# A helical minibinder for an ESAT-6-like protein

A tryptophan in a loop stands out on the otherwise helical binding site of this target, an ESAT-6-like protein from Eubacteriales. The binder is a 90-residue minibinder that lays two helices along the site. All structures here are predicted, and every effect comes from comparing computed models rather than from measurement.

Target sequence, possibly one domain of the protein: MTGTINVSTEKLLSASQEFSTQGNTISSLTSEMMNLITSLSSAWEGDAATAYISKFKSLESDIQVMNRMIQEHVNDLQQMANVYSSAEQANADAAASLSSGILS

Starting binder: DKDDKDEEEEKEEIIKEIEKAIAILLKMLDALIALIRKLREIMRDNPFDDEIKDNFYKDIYKFYKVLDELEDIKDFLEDYFKEKKKEVEQ

Predicted structure:
Amino acid sequence: MTGTINVSTEKLLSASQEFSTQGNTISSLTSEMMNLITSLSSAWEGDAATAYISKFKSLESDIQVMNRMIQEHVNDLQQMANVYSSAEQANADAAASLSSGILS
Amino acid sequence: DKDDKDEEEEKEEIIKEIEKAIAILLKMLDALIALIRKLREIMRDNPFDDEIKDNFYKDIYKFYKVLDELEDIKDFLEDYFKEKKKEVEQ
């Protein structure tokens, strides 16, 4: 058995799980930062505060786009794993049919 | 109407909150770097067709853009933190 060409459904699902974990971590940390900015905005004033808040709001918008892309990868990896599992099952069914003299 | 003690306490509280912000940004950087490494690893180890690879490359580009923004904000806050910490300690 070689791992160089073989696509493992287990590796795809493991990758999907890791993407979901890192996406959730980034989302949680973004929420934590938004809470911090809300607390700071009542006390921190001046050009530096304005620049920081503006920079992070732009970043938060880009993080929202990135989180959607991460979820799309999670879904794509899971669907690829399903396609490979279905193809493996179809091949097994065809082989069994040839052995018994039946084709599906 | 604030006296000098109240202003000093506000500065120290703001500096402490900025230190928390820097820590959060560092954790976000670590998480994003781990995600980019994993995506590159999957692309390297699997024989995806060109269309799938092109989609992953577009996503990596977007992730690097977010990484650059995180680092820019972290650097901005670190410079501010160092400057204001010196002012408070003096």

Each round makes substitutions in the best binder so far, the incumbent. Residues belong to the binder unless assigned to the target.

## Around target Phe19, Met66 and His73

Round 1 changes alanine 34 to isoleucine and aspartate 59 to leucine. Predicted affinity rises relative to the starting design. On the first helix, Ile34 keeps alanine's contact with target Gln22 and also reaches target Glu18. On the second, Leu59 stays against target Met69 and His73. The aspartate's hydrogen bond to that histidine goes, but the backbone of Asn55 makes one. Added nonpolar surface may explain the gain, and this variant becomes the incumbent.

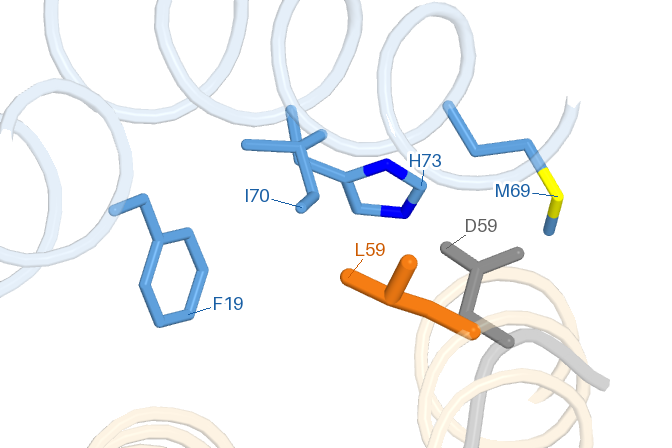
Aspartate 59 to leucine near target Phe19, Met69, Ile70 and His73, with the old side chain gray, the new one orange and the target blue. Dashes in these pictures mark polar contacts in a single prediction; the discussion ignores those that don't recur across predictions.

Round 2 assesses phenylalanine 48 to valine with phenylalanine 63 to valine, and modelled binding is weaker than the incumbent's. In the binder's loop, Phe48 rests against target Leu12 and Met80, whereas valine finds no stable partner. Val63 keeps target Met66 but loses Ile70. Both valines seem too short to replace the rings.

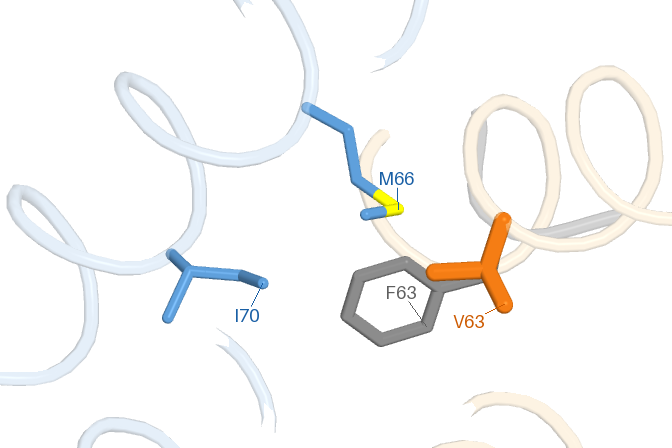
Phenylalanine 63 to valine, with target Met66 and Ile70.

Round 3 evaluates leucine 32 to isoleucine and leucine 39 to threonine. This binder is predicted to bind about as strongly as the incumbent, which stays. Ile32 sits more firmly against target Ile26 and Met66, while Thr39 only grazes target Phe19, which leucine met fully. The effects may cancel, or both may be small.

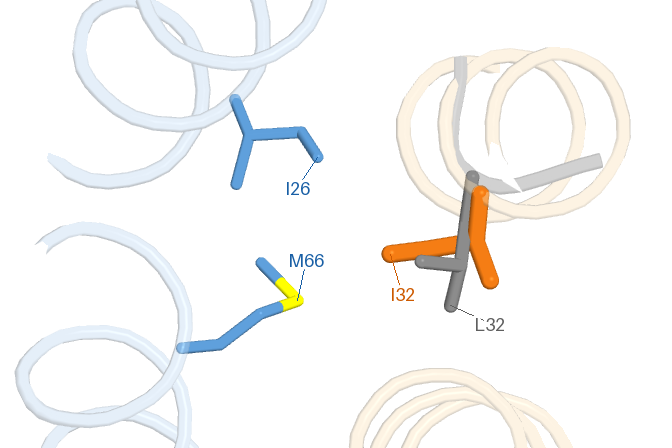
Leucine 32 to isoleucine, with target Ile26 and Met66.

For round 4, consider phenylalanine 63 to leucine and leucine 77 to valine, which worsen computed binding. Val77 still meets target Tyr52. Leu63, like valine before it, touches target Met66 but misses Ile70, suggesting that spanning both takes the ring.

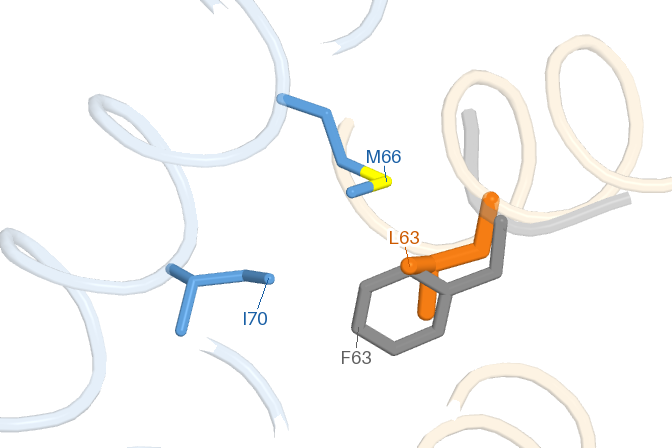
Phenylalanine 63 to leucine, with target Met66 and Ile70.

Round 5 brings leucine 59 to valine and glutamate 69 to leucine. The predicted verdict is strongly destabilizing for binding. Val59 retains target Met69 and His73, but the bond from Asn55 to that histidine disappears. Leu69 keeps target Leu59 and removes a like-charge pairing with target Asp62, which ought to help. The contacts do not explain so large a loss.

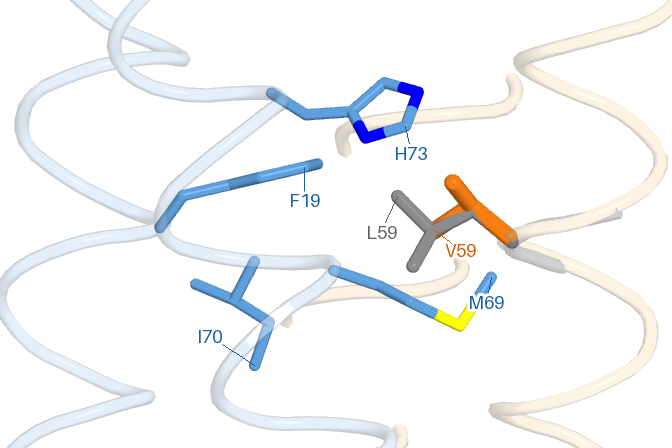
Leucine 59 to valine, with target Phe19, Met69, Ile70 and His73.

## The first helix and the face around target Tyr52

In round 6, with methionine 28 to leucine and alanine 31 to serine, expected affinity stays about level, and the incumbent remains. Leu28 keeps target Leu29 and trades Thr30 and Phe56 for Ile26. Ser31 stays beside target Ile26 and hydrogen-bonds to target Gln22. The contacts shift with no evident net benefit.

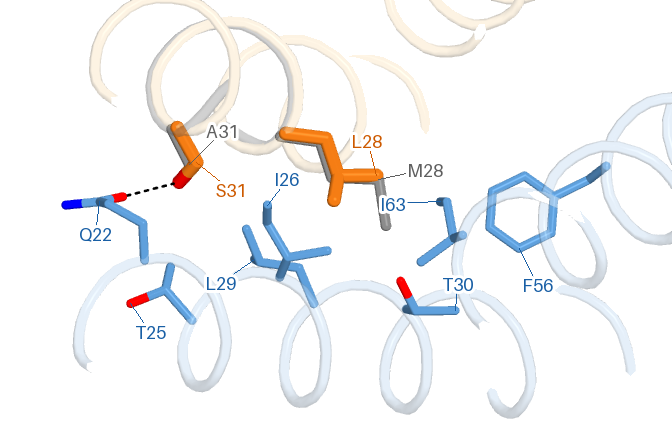
Methionine 28 to leucine and alanine 31 to serine, with target Gln22, Thr25, Ile26, Leu29, Thr30, Phe56 and Ile63.

Round 7 examines isoleucine 24 to threonine with phenylalanine 76 to tyrosine, and predicted binding is weaker than the incumbent's. Thr24 keeps target Leu29 and Met33 and now hydrogen-bonds to target Glu32. Tyr76 preserves the ring's contacts and bonds to the backbone of target Ala48. The new bonds may not repay the cost of taking hydroxyls out of water.

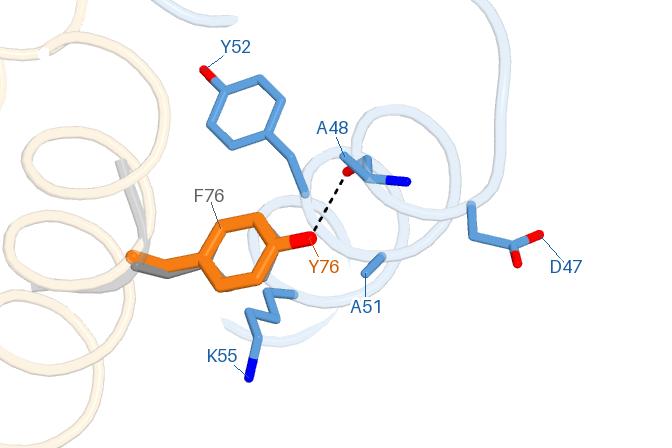
Phenylalanine 76 to tyrosine, with target Asp47, Ala48, Ala51, Tyr52 and Lys55.

Round 8 tests glutamate 17 to arginine and lysine 38 to leucine. In the model, this binder binds more weakly. Arg17 keeps target Leu40, adds Leu36 and hydrogen-bonds to target Ser39. Leu38 meets target Ala15, Glu18 and Phe19 as lysine does, but removes a positive charge beside that glutamate, a possible cost. Phe48 also loses target Leu12.

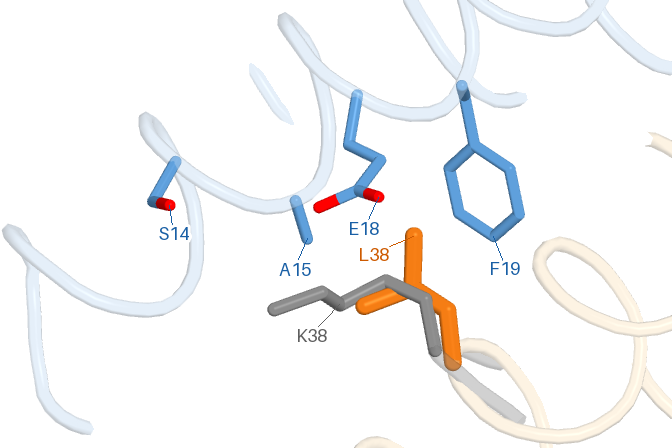
Lysine 38 to leucine, with target Ser14, Ala15, Glu18 and Phe19.

Round 9 pairs alanine 21 to isoleucine with phenylalanine 76 to arginine, which leaves predicted binding much the same and the incumbent in place. Ile21 gives up target Met33, keeps Leu36 and reaches Ile37 and Phe56. Arg76 gains a backbone hydrogen bond to target Tyr52, but loses target Ala48 and Ala51 and brings positive charge near target Lys55. A gain at one site could mask a loss at the other.

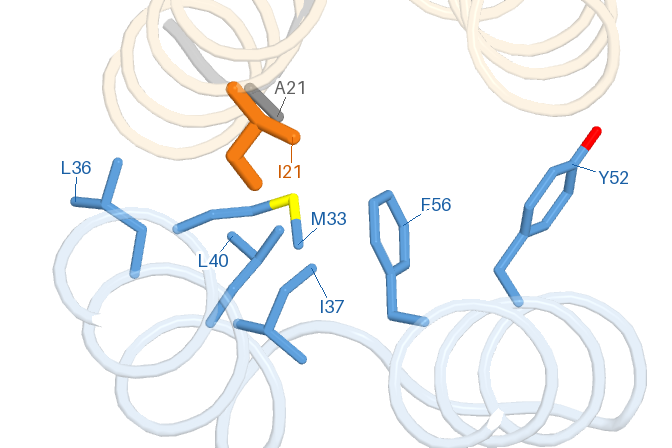
Alanine 21 to isoleucine, with target Met33, Leu36, Ile37, Leu40, Tyr52 and Phe56.

Round 10 enters glutamate 17 to alanine and leucine 70 to isoleucine. The computed verdict is roughly neutral, so neither is kept. Ala17 holds target Leu40 and adds Leu36, while Ile70 takes over leucine's contact with target Leu59. The acid at position 17 appears dispensable.

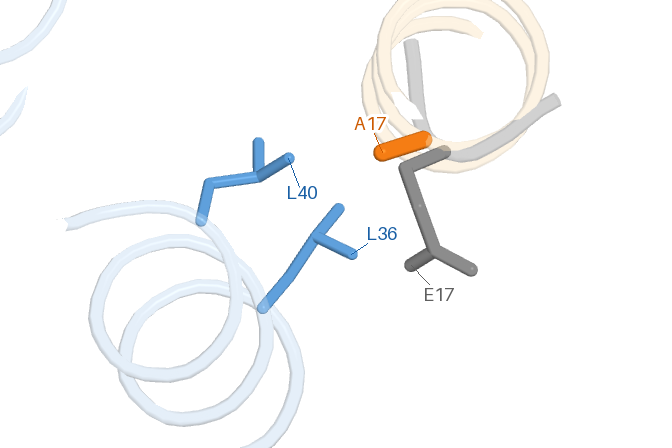
Glutamate 17 to alanine, with target Leu36 and Leu40.

For round 11's variant, leucine 32 to valine with isoleucine 73 to glycine, predicted affinity rises. Val32 only brushes target Ile26 and loses leucine's faint contact with target Met66. Ile73 lies against target Tyr52, Lys55, Phe56 and Leu59, whereas glycine scarcely reaches the tyrosine. Elsewhere, Leu25 gains target Tyr52 and Leu35 gains target Ile70. Glycine usually destabilizes a helix, but less bulk may let the binder settle better here. Both substitutions pass into the new incumbent.

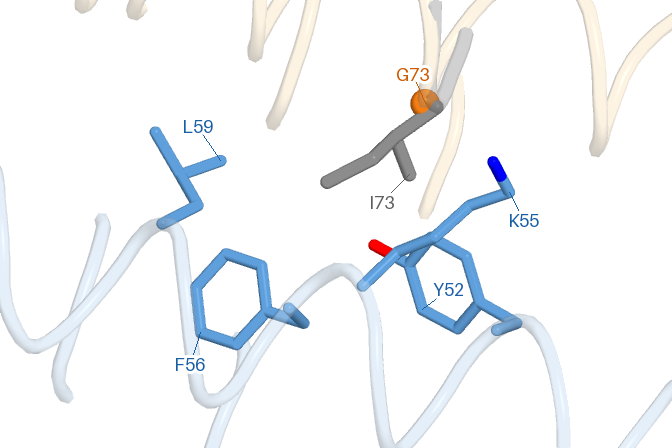
Isoleucine 73 to glycine, with target Tyr52, Lys55, Phe56 and Leu59.

Round 12 assesses alanine 21 to tryptophan with glycine 73 to methionine, and modelled binding is weaker than the incumbent's. Trp21 extends beyond target Met33 and Leu36 to Ile37, Leu40, Trp44 and Tyr52. Met73 recovers the former isoleucine's contacts. However, Ile18 loses target Trp44, and Leu25 loses target Tyr52 and Phe56, so the added bulk seems to displace useful neighbors.

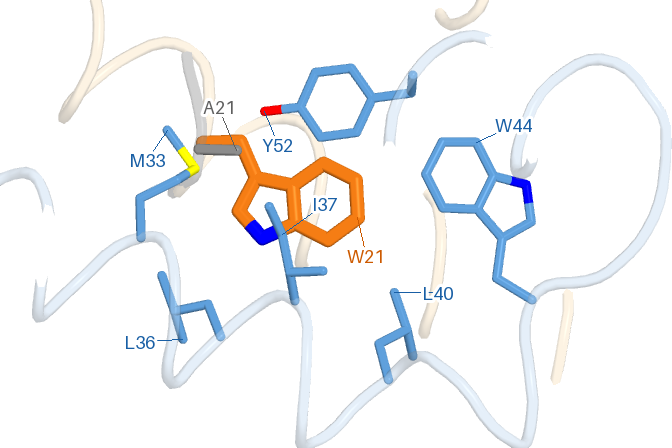
Alanine 21 to tryptophan, with target Met33, Leu36, Ile37, Leu40, Trp44 and Tyr52.

## The middle of the site, from target Ile26 to Asp62

Round 13 evaluates lysine 27 to alanine and alanine 31 to glutamate. This binder is expected to bind far more weakly. Ala27 still touches target Leu29. Glu31 adds target Thr25 but sets a charge against hydrophobic target Ile26, a plausible penalty where alanine and serine both fit. Leu25 also loses target Tyr52, and Met28 loses target Phe56.

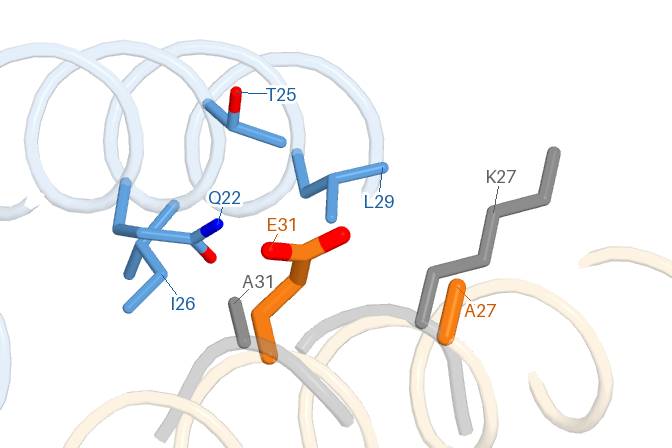
Alanine 31 to glutamate and lysine 27 to alanine, with target Gln22, Thr25, Ile26 and Leu29.

For round 14, consider leucine 35 to asparagine and phenylalanine 63 to asparagine, which greatly worsen predicted binding. Leucine's contacts with target Phe19, Gln22 and Ile70 become marginal, and Asn63 keeps target Met66 but not Ile70. Polar amides probably suit this oily patch poorly. Farther away, Ile14 and Ile18 both lose target Trp44.

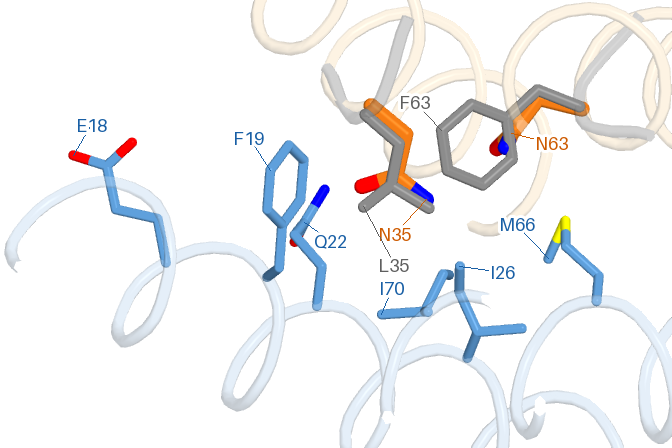
Leucine 35 and phenylalanine 63 to asparagine, with target Glu18, Phe19, Gln22, Ile26, Met66 and Ile70.

Round 15 brings glutamate 17 to glutamine and lysine 62 to leucine. The modelled verdict is destabilizing for binding. Gln17 meets target Leu40 as before. Leu62 retains target Val65, Met66 and Met69 but cannot make lysine's salt bridge to target Asp62, the likelier source of the loss.

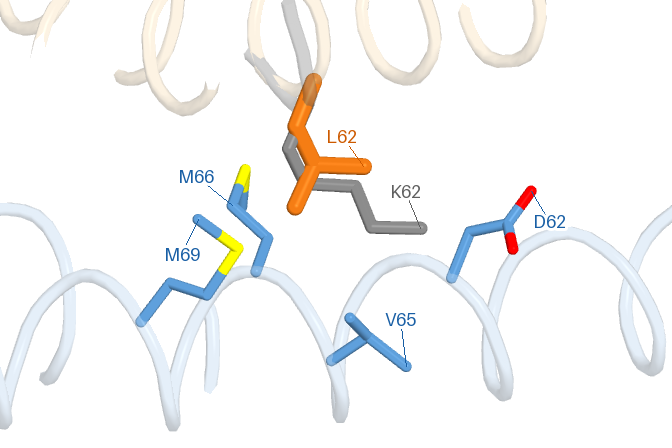
Lysine 62 to leucine, with target Asp62, Val65, Met66 and Met69.

In round 16, with glutamate 69 to valine and tyrosine 80 to leucine, predicted affinity falls steeply. In the incumbent, Glu69 lies against target Leu59 and Asp62, and Tyr80 touches target Ala48 and Trp44, hydrogen-bonding to the latter. The variant cannot be placed reliably on the target, so its contacts are unknown. Leucine cannot make tyrosine's bond, but either substitution could be responsible.

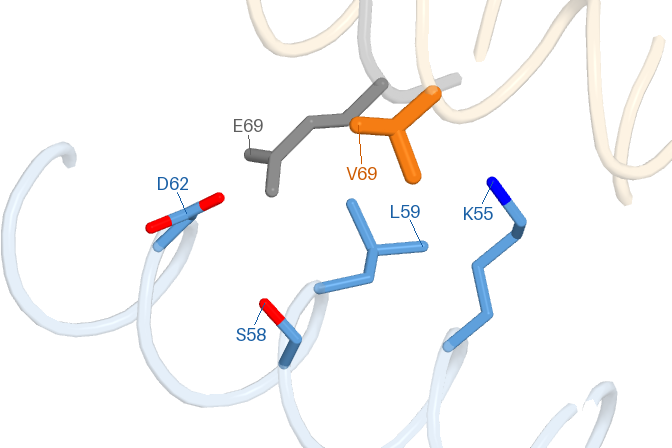
Glutamate 69 to valine, with target Lys55, Ser58, Leu59 and Asp62.

Round 17 examines isoleucine 34 to valine with valine 66 to glutamate, and computed binding is far weaker than the incumbent's. Val34 keeps target Gln22 but loses Glu18. Glu66 inherits valine's place against target Asp62 and Met66, putting acid next to acid, and the Lys62 salt bridge disappears. Charge repulsion is a likely contributor.

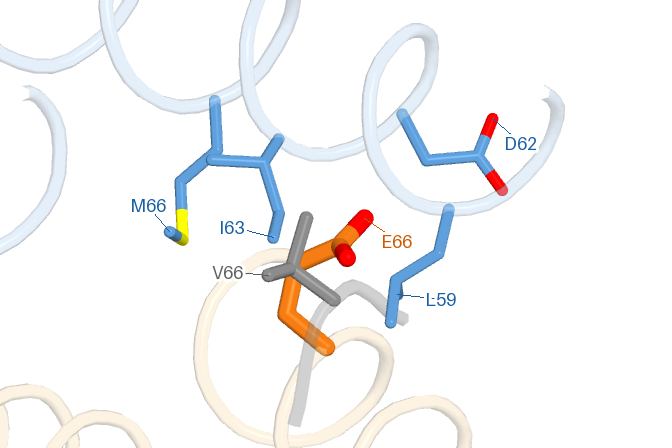
Valine 66 to glutamate, with target Leu59, Asp62, Ile63 and Met66.

Round 18 tests leucine 25 to phenylalanine and lysine 62 to methionine. This binder is predicted to bind more weakly. Phe25 adds target Leu59 to Met33, Tyr52 and Phe56, while Met28 loses that phenylalanine. Met62 keeps lysine's neighbors without its salt bridge, which again suggests that the charge matters.

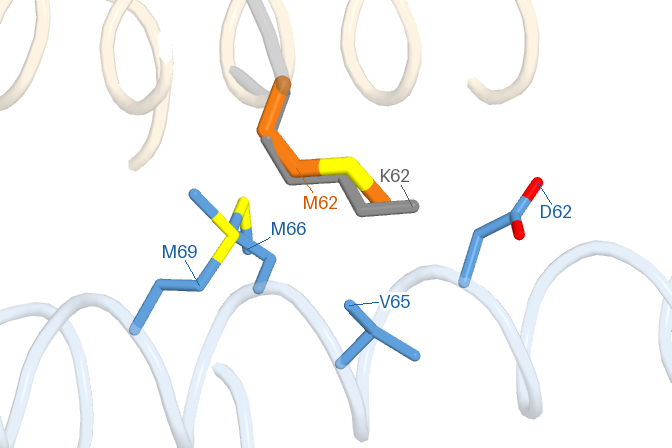
Lysine 62 to methionine, with target Asp62, Val65, Met66 and Met69.

Round 19 pairs isoleucine 52 to methionine with valine 66 to leucine, which sharply worsens expected binding. Met52 leaves target Met80 for Asp76. Leu66 keeps target Met66 but shifts from Asp62 toward Leu59 and Ile63. Leu25 loses target Tyr52 and Phe56, and Leu35 loses target Ile70, as though the longer side chains unseat the binder.

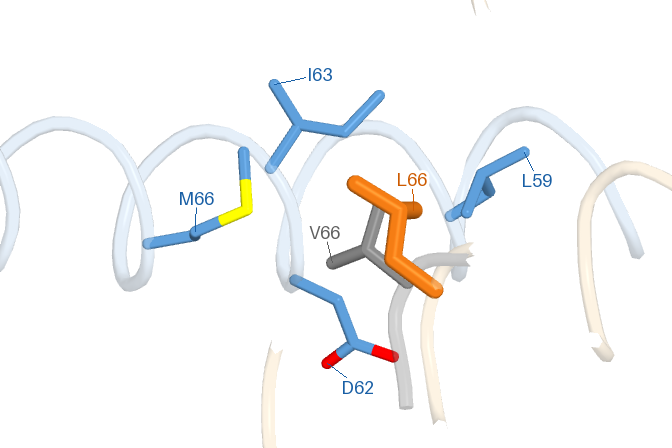
Valine 66 to leucine, with target Leu59, Asp62, Ile63 and Met66.

## What the target wants

The best design overall is the incumbent from round 11, carrying alanine 34 to isoleucine, aspartate 59 to leucine, leucine 32 to valine and isoleucine 73 to glycine. It is predicted to bind better than the starting design, with a confidently modelled interface.

Final binder: DKDDKDEEEEKEEIIKEIEKAIAILLKMLDAVIILIRKLREIMRDNPFDDEIKDNFYKLIYKFYKVLDELEDGKDFLEDYFKEKKKEVEQ

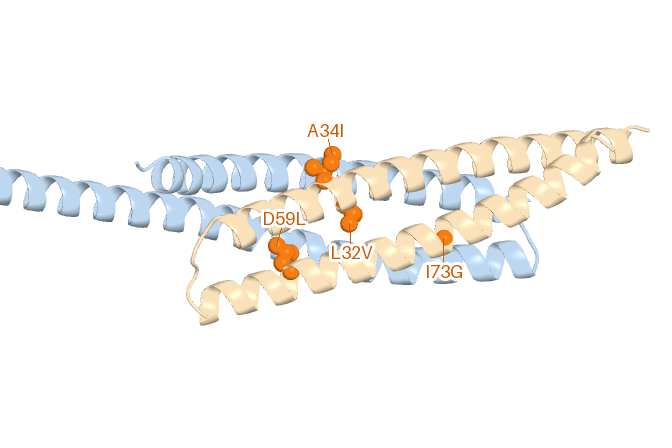
The final complex, with the target pale blue, the binder pale orange and side chains that differ from the start as orange spheres.

Because substitutions come in pairs, preferences at single positions are inferences. The predictions favor a continuous hydrophobic strip: Leu35 and Phe63 covering target Phe19, Met66 and Ile70, Leu25 against target Tyr52 and Phe56, and Phe48 and Ile52 by target Met80. They also favor nonpolar Ile34 beside target Gln22 and Leu59 beside target His73. Target Trp44 is held by Ile14, Ile18 and the hydrogen-bonding Tyr80.

At the edge, the models favor a positive charge at position 62 for target Asp62, and keeping Lys38 near target Glu18. They also favor retaining Glu69 despite its acidic neighbor on the target, since both variants lacking it fare far worse.

Positions 31, 66 and 73 appear to suit small side chains. The predictions argue against acids at 31 or 66, polar groups or lost rings in the hydrophobic strip, and bulk that adds contacts at its neighbors' expense, as tryptophan at 21 seems to.